The target is an HTH hxlR-type domain-containing protein from Pseudomonadota.

Target sequence: MRDLPKRPPLDPCPIEEVIAVVGGKWKARILLFLAAGPVALAGLRAHLPRAAKPVLLKQLAALEADGLVESMAIARGQAQVREYRLSADGKALVEHLALLLPWALPRLRARGEDWTAPDVPGQTTGLLIPA

Starting nanobody, numbered sequentially along the chain: QVQLQESGGGLVQAGGSLRLSCAASGTVFGILMMGWYRQAPGKEREFVATIILKSIPLYADSVKGRFTISRDNAKNTVYLQMNSLKPEDTAVYYCAVLVLGDYFREYWGQGTQVTVSS

Predicted structure:
Amino acid sequence: MRDLPKRPPLDPCPIEEVIAVVGGKWKARILLFLAAGPVALAGLRAHLPRAAKPVLLKQLAALEADGLVESMAIARGQAQVREYRLSADGKALVEHLALLLPWALPRLRARGEDWTAPDVPGQTTGLLIPA
Amino acid sequence: QVQLQESGGGLVQAGGSLRLSCAASGTVFGILMMGWYRQAPGKEREFVATIILKSIPLYADSVKGRFTISRDNAKNTVYLQMNSLKPEDTAVYYCAVLVLGDYFREYWGQGTQVTVSS
Repeated sequence: MRDLPKRPPLDPCPIEEVIAVVGGKWKARILLFLAAGPVALAGLRAHLPRAAKPVLLKQLAALEADGLVESMAIARGQAQVREYRLSADGKALVEHLALLLPWALPRLRARGEDWTAPDVPGQTTGLLIPA
Repeated sequence: QVQLQESGGGLVQAGGSLRLSCAASGTVFGILMMGWYRQAPGKEREFVATIILKSIPLYADSVKGRFTISRDNAKNTVYLQMNSLKPEDTAVYYCAVLVLGDYFREYWGQGTQVTVSS
């Protein structure tokens, strides 16, 4: 079976652009973490321990190439560390993505997936957001 | 780990006001949502109000127009201003946070009692 590239490509879809720049396992999580403030790679790794360092660096580079994340060297004691932050464009994107959470969270809860719950005796429900 | 400290509960007459506070400490980076839930005797815990990403409030229909949630981001503290209180608002109010990671983590306060007398 051969791919059908003989047709003209589709015109760009604005929603597909959003999906492309935030898609994948880690990019949306990185963007949401950076909404809390600038962070060095070590801080990001502490919150995403299942992502290997080369994977996170690749995702950060892609987000920088898309103009959503910026980095700069910051003095920390006598050393320099690279700190990552949302660009103005990245901040705007994350604010718009956050407006989707009231829609998305009830859907995740309805699928019955077991989130990591706090280990607190007597609590049997996770956070609920009305539809 | 996130530790939550709630305050501000108490007894108030119907029509009155209370302000709840919840301060988060510990590993507070990555908080996606921080807000309030309540549980009345013999009932299931229910959502009251939350702030998403430090700035976007969301309210349960039963409290819209009467309750206002706000956040002091520098102190990682959320406030619930409860006005026009009704006996039906009587419950234990819990602060809760959802922290983003490679797994979502929920942290809950111990709760503060709010009692609205008729």

Every structure and binding effect here is computed, and none has been measured.

Do L98T and L100F together weaken or strengthen the binder's grip?

Prediction: They weaken it. In CDR3, L100 nestles against target R29, L32 and F33, but phenylalanine misses F33, and the pose shifts. Position 98 trades a light touch on target L127 for one on L105. Either mutation could be responsible. The starting design remains the reference until a candidate beats it.

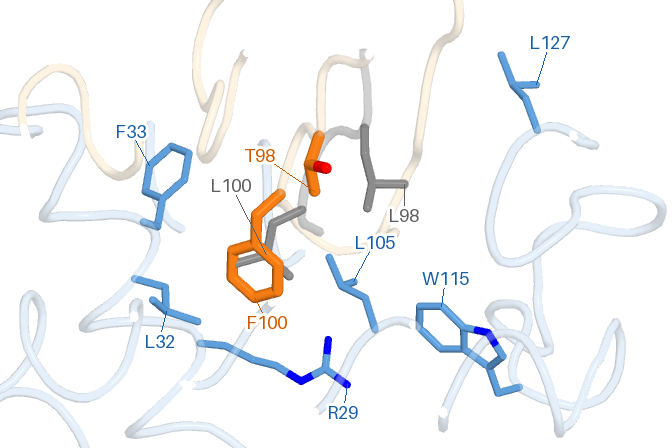
L98T and L100F near target R29, L32, F33 and L105, with old side chains gray, new ones orange and target residues blue. The close-ups each come from a single predicted structure, whose polar contacts are dashed; only those that persist from model to model count as bonds in the text.

Briefly, what do L58W and D102L do to binding?

Prediction: They impair it. In CDR2, tryptophan adds target L99 to the existing P102 contact. In CDR3, however, D102 touches target W26, P49 and R50 and hydrogen-bonds with the H47 and R50 backbones, while leucine keeps only P49. The lost polar contacts may outweigh the extra packing.

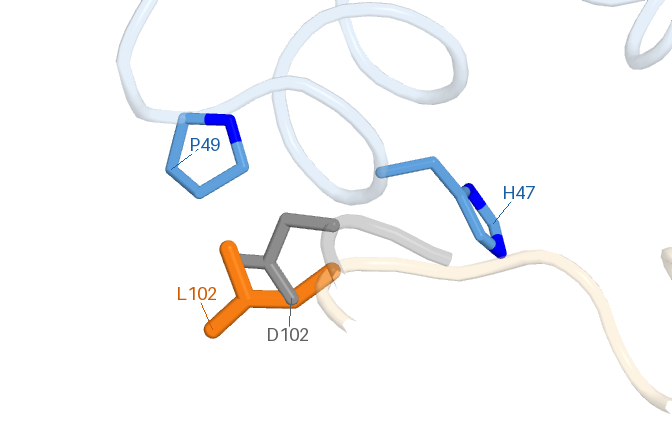
D102L near target H47 and P49, with the old binder overlaid on the new pose.

Gain, loss or no change from L53R?

Prediction: A large loss, with no reliable binding pose. L53 in CDR2 rests against target L32 and A98, a nonpolar patch that probably cannot accommodate a long, charged side chain.

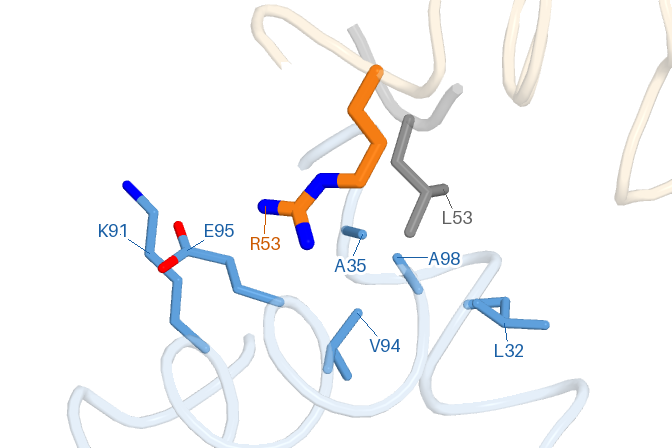
L53R modelled onto the earlier pose, near target L32 and A98.

Does M33F loosen or tighten the grip?

Prediction: It loosens it. M33 in CDR1 contacts target L105, and phenylalanine also reaches L101 and L128. Elsewhere, binder L58 leaves target P102 and binder D102 loses its bond to target H47, so the rigid ring may disturb the wider fit.

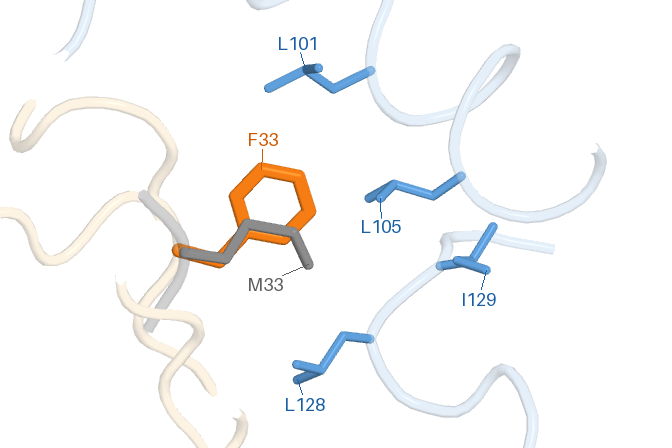
M33F among target L101, L105 and L128.

How do K54Y and V97I affect binding?

Prediction: They improve it, and this candidate becomes the reference. In CDR2, lysine's hydrogen bond to the target A36 backbone gives way to tyrosine lying across A35 and A36, whose small side chains plausibly leave room for a ring. In CDR3, I97 grazes target L128, where valine had no steady contact. The credit belongs to the pair.

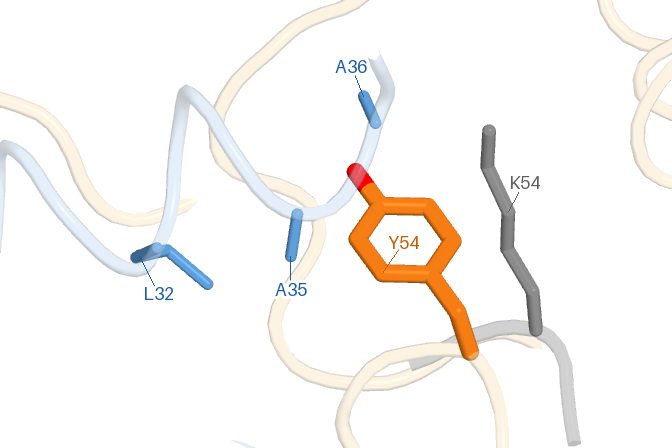
K54Y beside target A35 and A36.

Is G30H a gain, a loss or neither?

Prediction: A loss. G30 in CDR1 only brushes target L32 and F33. Histidine presses against F33, but the pose shifts and neighbouring binder F29 loses target A36 and V39. There may be little room for a side chain here.

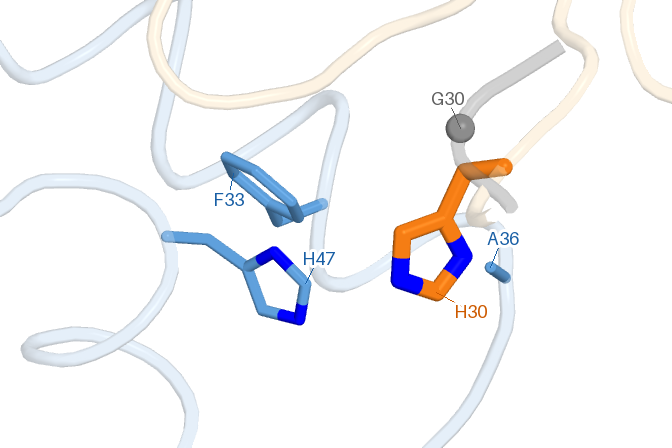
G30H near target F33 and A36, with the old binder overlaid on the new pose.

Is the grip weaker or stronger with D102I?

Prediction: Weaker. D102 now lies along target L48, P49 and R50, hydrogen-bonding to the R50 backbone. Isoleucine retains only P49, and the pose moves. Like the earlier leucine result, this suggests that the site prefers a polar partner.

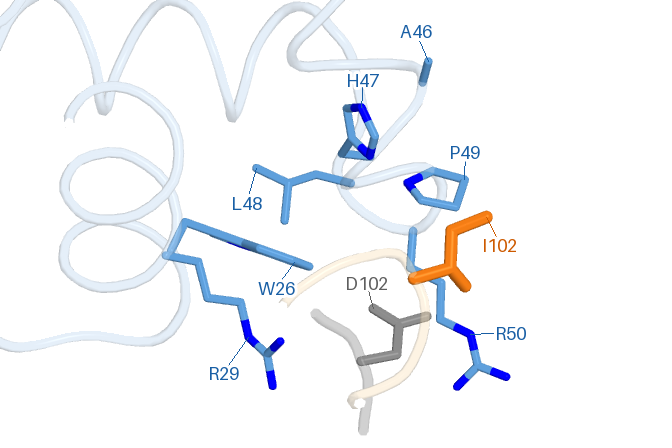
D102I beside target L48, P49 and R50.

In short, what does E106T mean for binding?

Prediction: It impairs it. E106 in CDR3 contacts target Q123, T124 and L128 and hydrogen-bonds with Q123 and the T125 and G126 backbones. Threonine merely skims T116, G126 and L128, apparently unable to sustain that network.

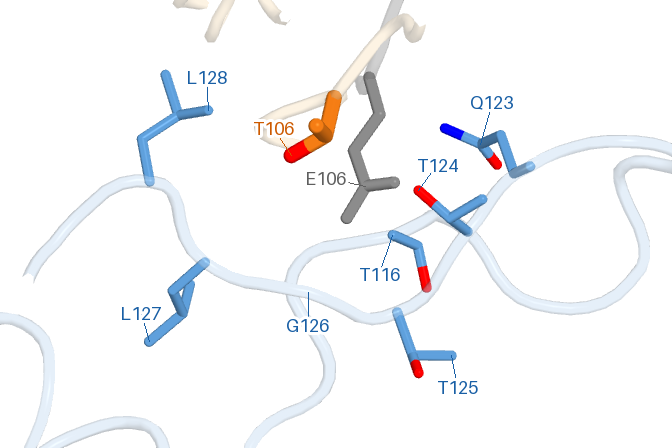
E106T along the target loop from Q123 to L128.

Gain, loss or no change from T27I with E106D?

Prediction: A loss. In CDR1, position 27 gives up a faint contact with target H47. D106 bonds to target T124 and keeps L128, but loses glutamate's bonds to the loop backbone. Charge without reach may be insufficient, though T27I could also contribute.

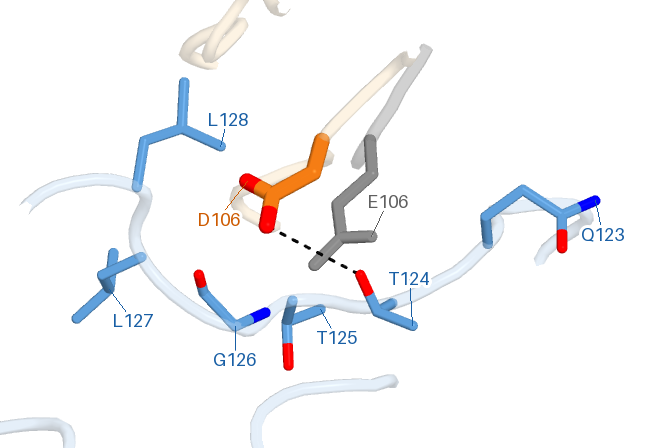
E106D beside target T124, T125, G126 and L128.

Do G30M and E106Q strengthen or weaken the grip?

Prediction: They weaken it. M30 meets target F33, but as with histidine, the pose shifts and binder F29 leaves target A36 and V39. Q106 touches target T116 and L128 without glutamate's hydrogen bonds. Both mutations are plausible culprits.

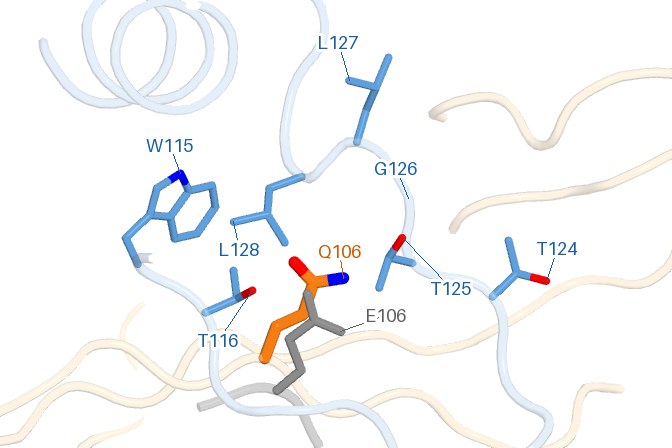
E106Q near target T116, T125, G126 and L128.

What does Y103R do to binding?

Prediction: It impairs it. Y103 in CDR3 leans on target A117 and P118. Arginine loses those contacts and brings a positive charge close to target R50. Repulsion may explain the accompanying shift in pose.

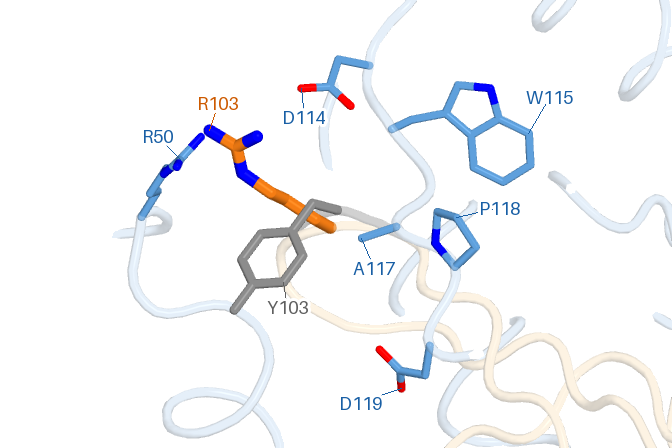
Y103R near target R50, A117 and P118.

Does G30P bring a gain, a loss or no change?

Prediction: A loss. Proline contacts target F33 and A36, but the pose shifts and binder F29 loses both, along with V39. Each replacement for G30 displaces F29, suggesting that glycine's small size or flexibility lets CDR1 settle.

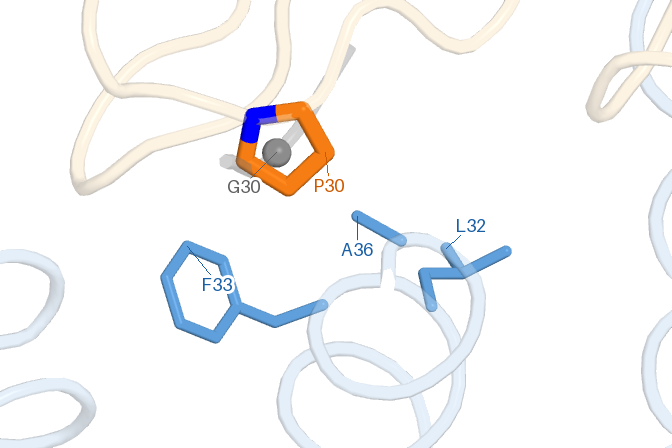
G30P beside target L32, F33 and A36.

Does M33L weaken or strengthen the hold?

Prediction: It strengthens it, and the mutation joins the reference. M33 spans target L105, L128, I129 and P130, while leucine keeps just L105 and L128. Meanwhile, binder L32 gains target L32 and L101, and binder I52 gains target A98. Unlike bulky phenylalanine, compact leucine may let its neighbours seat better.

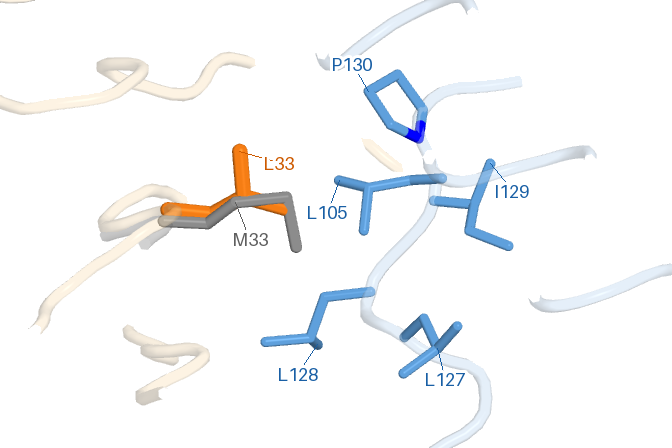
M33L among target L105, L128, I129 and P130.

Briefly, how does binding respond to S55E?

Prediction: Essentially no effect, so the reference stays. S55 in CDR2 has only a glancing contact with target E95. Glutamate puts like charges close together, yet at no clear cost, perhaps because solvent screens them.

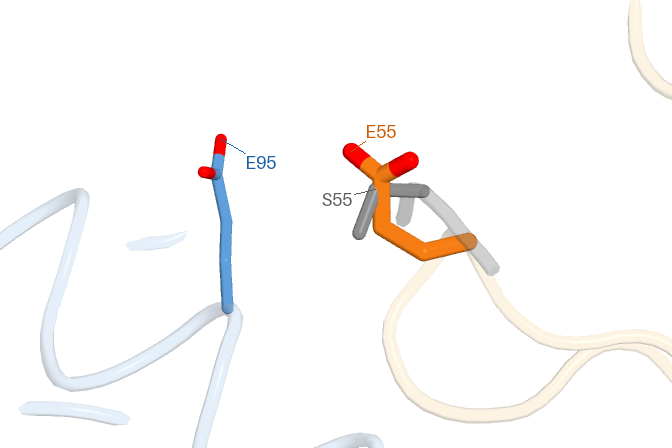
S55E next to target E95.

Gain, loss or no change from I97V with Y103E?

Prediction: A loss. Valine grazes target L128 just as isoleucine does. Y103, which now hydrogen-bonds to target R50 as well as covering A117 and P118, becomes a glutamate that scarcely reaches A117. The missing ring is the likelier cause, and no salt bridge to R50 appears in its place.

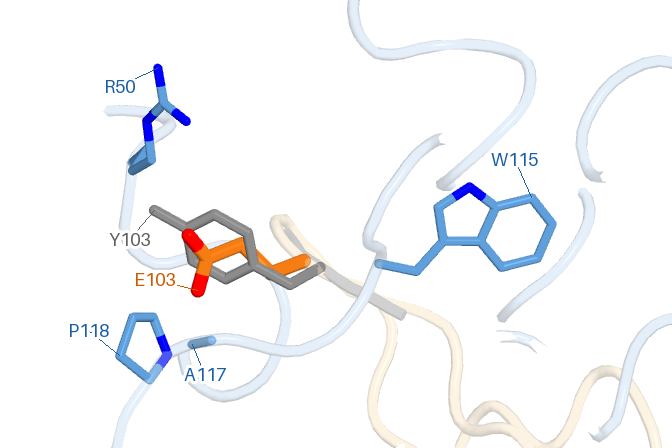
Y103E near target R50, A117 and P118.

Is the grip stronger or weaker with Y54K and I97V?

Prediction: Weaker. K54 touches target A36 but loses tyrosine's contact with A35, while position 97 still brushes target L128. Restoring both starting residues supports the pair's value. The contacts point toward tyrosine, although neither mutation is tested alone.

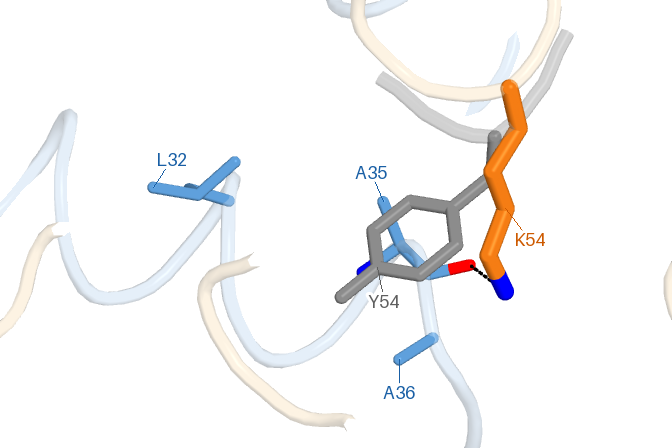
Y54K beside target A35 and A36.

What is the effect of Y103G on binding?

Prediction: It impairs it severely. Tyrosine's contacts with target R50, A117 and P118 vanish, leaving only a slight touch on D114. Binder L33 and L98 also lose target L128. Glycine probably both empties the site and loosens CDR3.

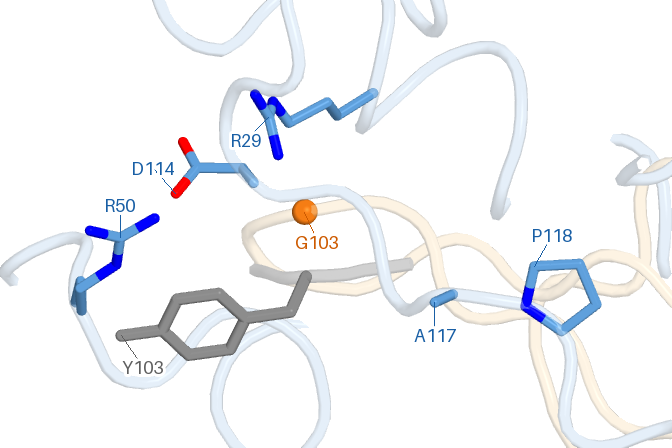
Y103G near target R50, D114, A117 and P118.

Are L32D and T50K a gain, a loss or neither?

Prediction: A large loss, and no dependable pose emerges. Binder L32 in CDR1 sits against target L32 and L101, where burying an aspartate would probably be costly. T50 in CDR2 has no steady target contact, but a lysine there may add to the damage.

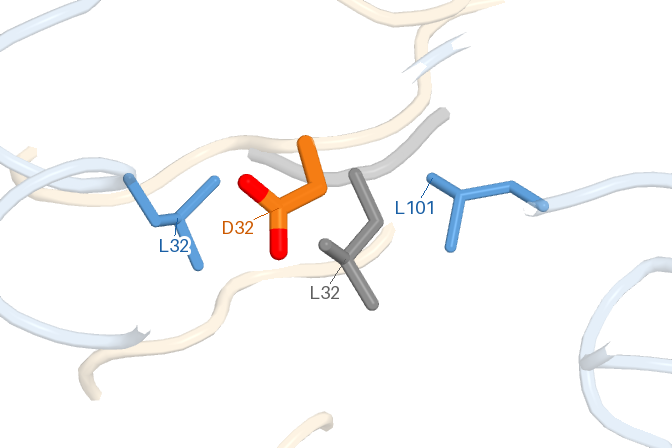
Binder L32D modelled onto the earlier pose, near target L32 and L101.

The best design carries M33L, K54Y and V97I. It is predicted to bind far better than the start, with a confidently modelled interface.

Final sequence: QVQLQESGGGLVQAGGSLRLSCAASGTVFGILLMGWYRQAPGKEREFVATIILYSIPLYADSVKGRFTISRDNAKNTVYLQMNSLKPEDTAVYYCAILVLGDYFREYWGQGTQVTVSS

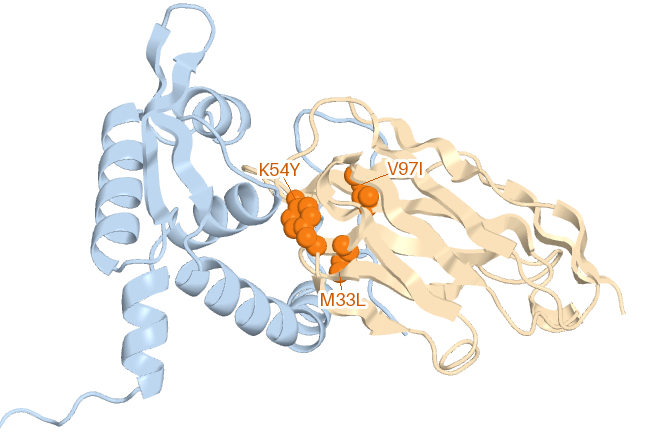
The final complex, with the target pale blue, the binder pale orange and side chains that differ from the start as orange spheres.

So what does this target want? The predictions favor nonpolar side chains of moderate size against its helices. Binder L32, I52, L53 and L100 together cover target L32, A98, L101 and P102, while binder L33 meets target L105 and L128. Binder F29 rests on target F33 and H47, with glycine preferred next door at 30. Tyrosine at 54, paired with isoleucine at 97, suits the surface at target A35 and A36.

Against the target's loops, the predictions favor specific polar residues in CDR3: aspartate at 102 beside target P49 and R50, tyrosine at 103 linking target R50 to A117 and P118, and glutamate at 106 bonding along the loop around target Q123 and T125. In the final model, binder F104 also packs against target L108, W115 and L127, and binder R105 forms a salt bridge with target D119, though neither is varied.

The predictions argue against charge at binder positions 53 and probably 32, a ring at 33, nonpolar replacements at 102, a shorter or neutral residue at 106 and, especially, stripping the side chain from 103. Extra contacts at a mutated position are no guarantee of a predicted gain when its neighbours lose theirs.